The target is a nuclear pore complex subunit from Bacteroidia.

Target sequence: MKDLYIDNTPSTPEINFKSSGHLSIKGKSLPEDPKKFYGPIFKWADNICAKEVELDIKLEYVNTSSSKRIIEFIKSLDNNRKIKKINLNWFYEADDPDMLEFGEMIQHSLRRTKSSYIEYEDSTE

Starting minibinder sequence: HEESEEDRRERERLERIRNILLRRMSDDSISDETFELIFTIIFLIRRYLRSGDPEDRDYYLRQIEALIAELIEVLNQ

Here is the predicted structure of the unmutated complex.
Amino acid sequence: MKDLYIDNTPSTPEINFKSSGHLSIKGKSLPEDPKKFYGPIFKWADNICAKEVELDIKLEYVNTSSSKRIIEFIKSLDNNRKIKKINLNWFYEADDPDMLEFGEMIQHSLRRTKSSYIEYEDSTE
Amino acid sequence: HEESEEDRRERERLERIRNILLRRMSDDSISDETFELIFTIIFLIRRYLRSGDPEDRDYYLRQIEALIAELIEVLNQ
């Protein structure tokens, strides 16, 4: 299977999914059509061969409709029995407790994904 | 300083509502509209619970009550 890469824009995040199982979603998510933007990541995940997945999520902003797509994606990995181990690394800014709350909300929907909440202080990386 | 008894009862009520909504949000069958209402209410409850400012608490509570009323309307359709 091929890697999936989508470059970021001011309103959509970078998608960087490697066939090795290293996955990341980074940036801002306020696409006009979230189902269309996120559709490719679901299709890619259907064909995942990696036995261990490390998913990094670092969102500076996420609108509510994107949030549903993101929860659905992570749940699809959590439910995929071909993946033996799933780690979610949830990055949030120190002054953005709403983003931490979003990560904690997602955890309520997961059965076996191991979540780590990683605080960072500076939005200028 | 200590939270008043009235404030504690409100926090306990809102925490119970948040727990109910979290269980509903996990249901794959809910519509996008219902999900967005639930999601927003959960955030507002957490903002209320984190706030020490009475004016902010008043604002968040009014928003929570309005959205709960809207959610009930949506669920009764």
């Amino acid at each position: 299977m091929k890697d999936l890469y989508i470059d970021n824009t001011p309103s959509t995040p970078e998608i960087n999914f490697k066939s090795s199982g290293h996955l990341s979603i980074k940036g801002k998510s306020l696409p006009e059509d979230p189902k269309k933007f996120y559709g490719p990541i679901f299709k890619w995940a259907d064909n995942i061969c990696a036995k261990e997945v490390e998913l990094d999520i670092k969102l500076e902003y996420v609108n509510t409709s994107s949030s549903k797509r993101i929860i659905e994606f992570i749940k699809s990995l959590d439910n995929n029995r071909k993946i033996k181990k799933i780690n979610l690394n949830w990055f949030y800014e120190a002054d953005d407790p709403d983003m931490l709350e979003f990560g904690e909300m997602i955890q309520h929907s997961l059965r076996r994904t191991k979540s780590s909440y990683i605080e960072y202080e500076d939005s200028t990386e | 300083h200590e939270e008043s008894e009235e404030d504690r009862r409100e926090r306990e009520r809102l925490e119970r509502i948040r727990n109910i909504l979290l269980r509903r949000m996990s249901d794959d069958s809910i519509s996008d509209e219902t999900f967005e209402l639930i999601f927003t209410i959960i955030f507002l409850i957490r903002r209320y619970l984190r706030s020490g400012d009475p004016e902010d608490r008043d604002y968040y509570l009014r928003q929570i009550e309005a959205l709960i009323a809207e959610l009930i309307e949506v669920l009764n359709q």

All structures and binding effects described here were computed, not measured, and may be mistaken.

The first design changed binder arginine 18 to tyrosine, and predicted binding improved. In helix 1, Arg18 had formed a salt bridge with target Glu101, whereas the tyrosine made no lasting contact. Binder Arg50 now paired with Glu101, so the first arginine may have been dispensable. This design became the baseline.

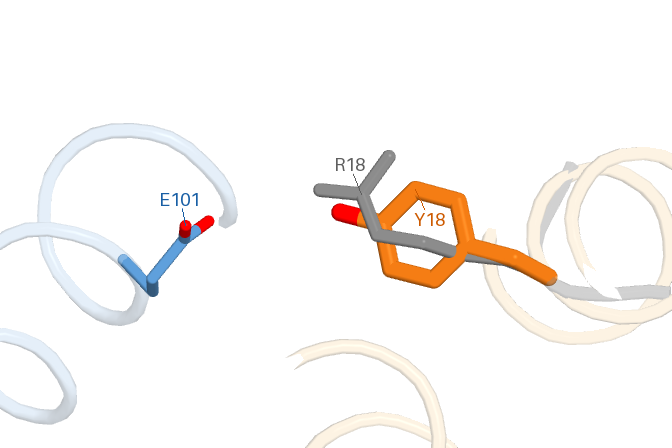
Arginine 18 to tyrosine near target Glu101, with the old side chain in gray, the new one in orange and target residues in blue. Dashes in these pictures mark polar contacts in a single prediction; the text follows the consensus of the predictions, so the two can differ.

Mutating binder arginine 50 to leucine was computed to be unfavorable. From helix 2, the arginine had rested against target Pro97 and formed salt bridges with Asp98 and Glu101. Leucine, shorter and uncharged, kept none of these contacts, which probably explained the loss. Arg50 stayed.

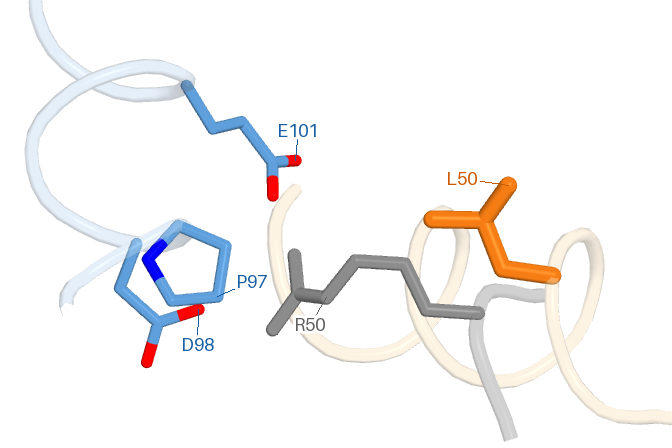
Arginine 50 to leucine, with target Pro97, Asp98 and Glu101.

Changing binder glutamate 55 to alanine left predicted binding unchanged. Neither side chain at this helix 3 position engaged the target steadily, and the baseline was retained.

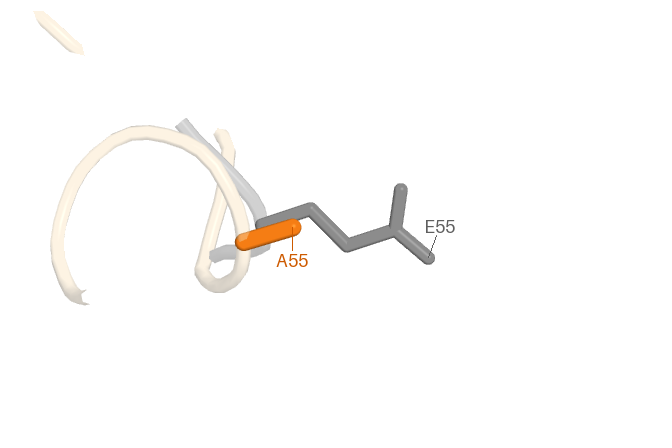
Glutamate 55 to alanine, with no target residue near enough to be drawn.

A design combining binder leucine 22 to arginine with arginine 50 to methionine was predicted to bind far worse. Leu22, in helix 1, had lain against target Met105 and His108, while arginine only hydrogen-bonded to His108. Met50 lost the salt bridges, as leucine had. Both nonpolar packing and charge pairing were thus given up, and either could have contributed. Neither mutation was kept.

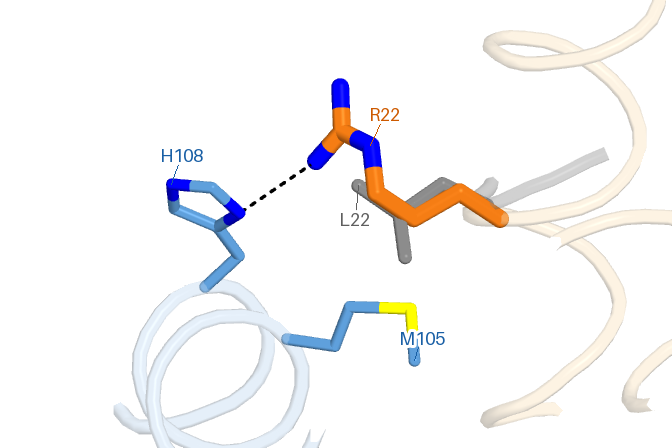
Leucine 22 to arginine, with target Met105 and His108.

Binder isoleucine 42 to leucine was predicted to be advantageous. The isoleucine in helix 2 had only grazed target Met105, but leucine settled against it. Leucine branches farther from the backbone and generally suits helices better, so both fit and helix stability may have benefited. Leu42 joined the baseline.

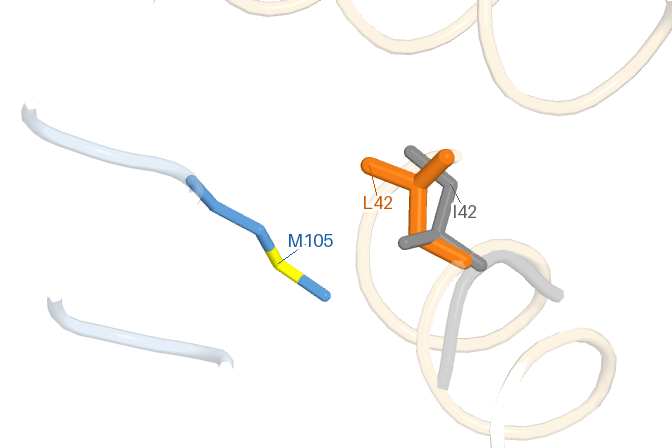
Isoleucine 42 to leucine, with target Met105.

Mutating binder phenylalanine 35 to leucine together with leucine 42 to phenylalanine was expected to hurt greatly. In helix 2, Phe35 had covered target Thr64, Lys68 and Ile71, and Leu42 had met Met105. The new design could not be placed reliably on the target, so its contacts were unknown. Lost bulk at 35 or crowding at 42 was plausible, and the pair was discarded.

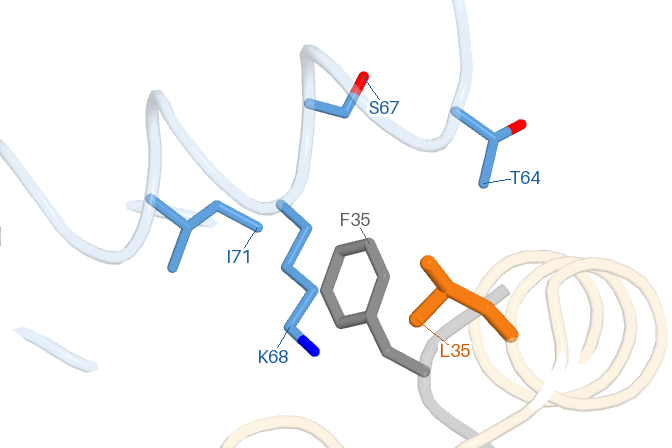
Phenylalanine 35 to leucine, with target Thr64, Ser67, Lys68 and Ile71.

With binder leucine 22 to phenylalanine and aspartate 32 to glutamate, predicted binding was sharply reduced. Phe22 kept target Met105 and His108 and also reached Ser109. In helix 2, Asp32 had formed salt bridges with target Lys35, Lys68 and Arg69; the longer glutamate lost Lys35 and no longer nestled against Lys68. This basic cluster may prefer the shorter acid, although the new ring could also have been responsible. The baseline stood.

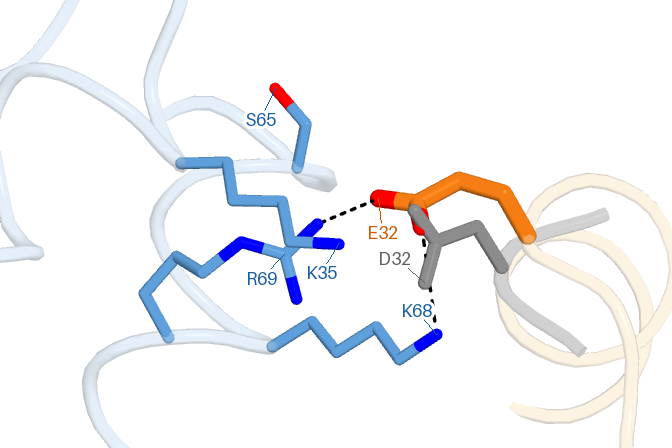
Aspartate 32 to glutamate, with target Lys35, Ser65, Lys68 and Arg69.

Binder arginine 46 to phenylalanine was predicted to be damaging. The helix 2 arginine had leaned on target Glu101, and the ring extended this contact to Glu104 and His108. Elsewhere, however, binder Ser26 and Asp28 lost their bonds to target Lys75, and binder Asp32 lost target Lys35. These distant losses apparently outweighed the added packing, and Arg46 was retained.

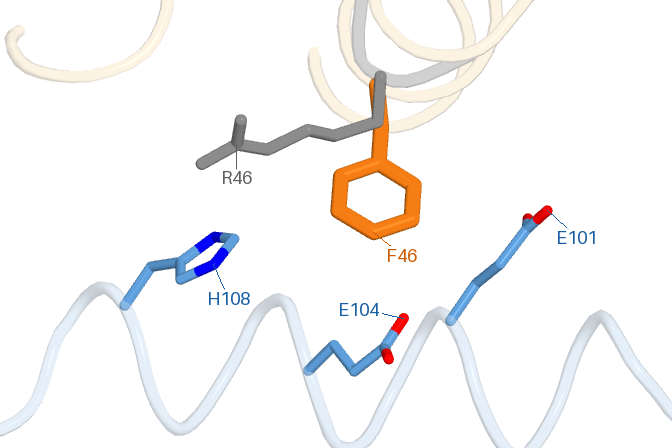
Arginine 46 to phenylalanine, with target Glu101, Glu104 and His108 and the old binder overlaid on the new pose.

Binder aspartate 28 to leucine, made alongside leucine 42 to methionine, was computed to be neutral. In the loop, Asp28's salt bridge with target Lys75 gave way to leucine packing against Ile71, Glu72 and Lys75. Met42 preserved the contact with target Met105. Nonpolar contact may have compensated for the lost charge pair, but the baseline did not change.

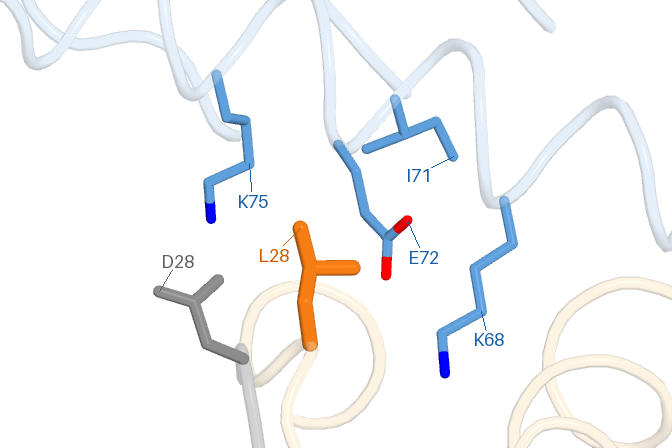
Aspartate 28 to leucine, with target Lys68, Ile71, Glu72 and Lys75.

The combination of binder leucine 22 to valine and arginine 47 to glutamate was predicted to be tolerated, with no net gain. Valine still touched target Met105 and His108. In helix 2, Glu47 replaced a salt bridge to target Asp98 with a nearby like charge. A new hydrogen bond from binder Tyr18 to target Glu101 may have offset this, or the bridge may have mattered little. Neither mutation was adopted.

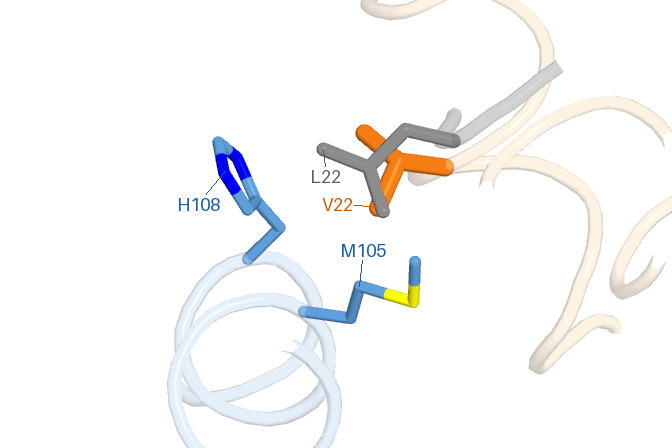
Leucine 22 to valine, with target Met105 and His108.

A design carrying binder serine 26 to alanine and phenylalanine 39 to leucine was predicted to bind better. Ala26, in helix 1, kept the hydrogen bond to target Lys75, which ran through the backbone and needed no hydroxyl. In helix 2, Phe39 had touched target Thr64, Ser67, Phe102 and Met105, whereas leucine kept only Thr64 and Phe102. Binder Glu36 gained a hydrogen bond to target Thr64 and contact with Ser65. The smaller residue perhaps let the helix seat better, though neither mutation was tested alone. Both entered the baseline.

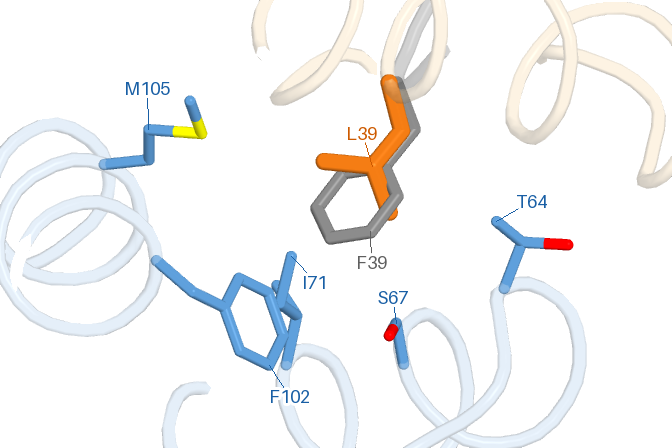
Phenylalanine 39 to leucine, with target Thr64, Ser67, Ile71, Phe102 and Met105.

Binder phenylalanine 43 to lysine plus arginine 46 to leucine was computed to be strongly unfavorable. The helix 2 ring had sat against target Asp98, Phe102 and Met105, but lysine merely brushed Asp98 and Glu101. Leu46 gave up a salt bridge with target Glu101 and touched His108 instead. The binder shifted, losing its bonds to target Lys75 and Arg69. Removing an aromatic anchor was a likely contributor, although the two effects were inseparable. The pair was dropped.

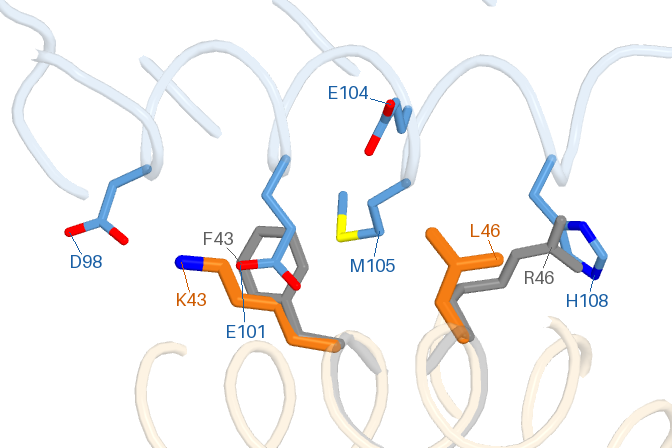
Phenylalanine 43 to lysine and arginine 46 to leucine, with target Asp98, Glu101, Glu104, Met105 and His108 and the old binder overlaid on the new pose.

Predicted binding was reduced by binder tyrosine 18 to phenylalanine with isoleucine 30 to glutamate. Tyr18 had by now come to lie against target Met105, and phenylalanine did likewise. Loop residue 30 kept its backbone hydrogen bond to target Lys68. The contacts did not explain the decline, and the baseline remained.

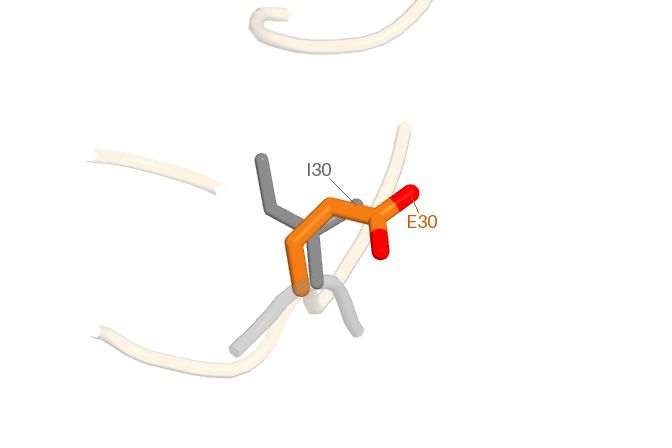
Isoleucine 30 to glutamate, with no target residue near enough to be drawn.

Binder arginine 46 to phenylalanine, now on the baseline containing Ala26 and Leu39, left predicted binding about the same. The ring traded the salt bridge with target Glu101 for packing against Pro97 and Glu101. Some contacts with target Thr64 and Lys68 were lost, but this time the bonds to Lys75 and Lys35 survived. The mutation's effect thus seemed to depend on its surroundings. It was not kept.

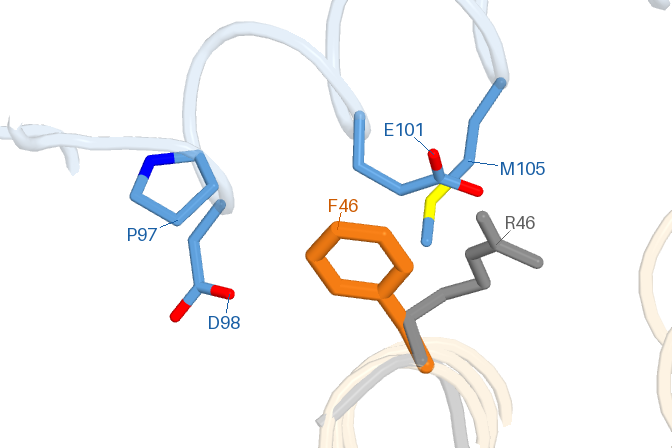
Arginine 46 to phenylalanine, with target Pro97, Asp98, Glu101 and Met105.

Pairing binder leucine 22 to isoleucine with arginine 46 to phenylalanine was expected to hurt. Ile22 added target Ser109 to its contacts with Met105 and His108, and Phe46 spread across target Glu101, Glu104, Met105 and His108. The bonds to target Lys75 and Lys35 were lost again. Since Phe46 alone had been neutral on this baseline, isoleucine may have tipped the binder toward a poorer arrangement. Both mutations were set aside.

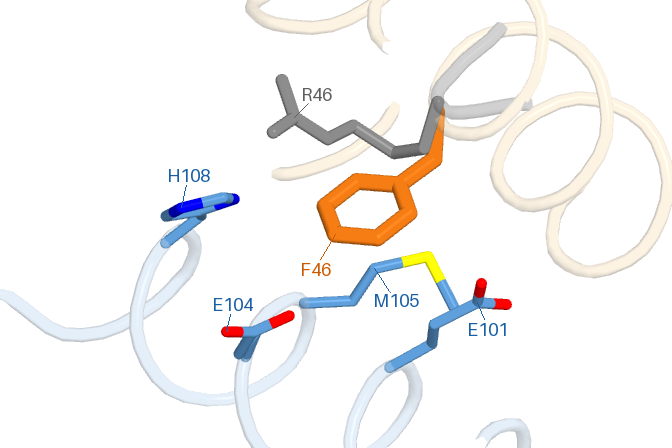
Arginine 46 to phenylalanine, with target Glu101, Glu104, Met105 and His108 and the old binder overlaid on the new pose.

The design with binder arginine 50 to alanine was predicted to bind worse. Like leucine and methionine, alanine lost target Pro97, Asp98 and Glu101, and binder Glu36 and Leu39 also parted from target Thr64. New packing by binder Met25 and Phe35 apparently did not compensate, so Arg50 stayed.

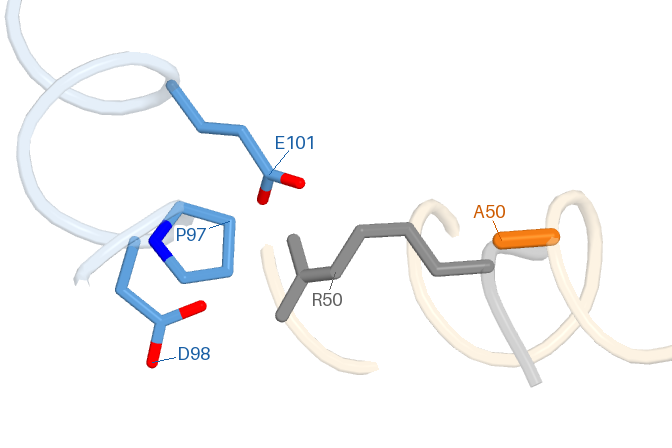
Arginine 50 to alanine, with target Pro97, Asp98 and Glu101.

The best design overall carried arginine 18 to tyrosine, serine 26 to alanine, phenylalanine 39 to leucine and isoleucine 42 to leucine. It was predicted to bind far better than the starting design, with a confidently modelled interface.

Final sequence: HEESEEDRRERERLERIYNILLRRMADDSISDETFELILTILFLIRRYLRSGDPEDRDYYLRQIEALIAELIEVLNQ

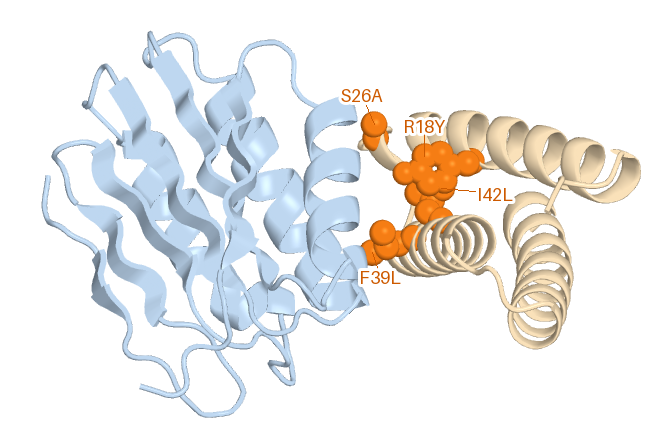
The final complex, with the target in pale blue, the binder in pale orange and side chains that differ from the start as orange spheres.

The predictions favored a nonpolar center flanked by complementary charges. Binder Tyr18, Leu22, Leu39, Leu42 and Phe43 covered the target surface around Phe102, Met105 and His108, while binder Phe35 lay against target Lys68 and Ile71. Leucine was preferred to isoleucine at 42, and designs that replaced the ring at 35 or 43 fared much worse, though each carried a second mutation.

At one flank, the target's Asp98 and Glu101 favored a long, positive side chain at binder position 50, with Arg46 and Arg47 appearing more replaceable. At the other, target Lys35, Lys68 and Arg69 were well matched by binder Asp32, and the backbone of binder residues 26 and 30 held target Lys75 and Lys68. The predictions argued against uncharged residues at 50, against introducing charge into the nonpolar center, and against extra packing near target His108 that came at the cost of the bonds to Lys75 and Lys35.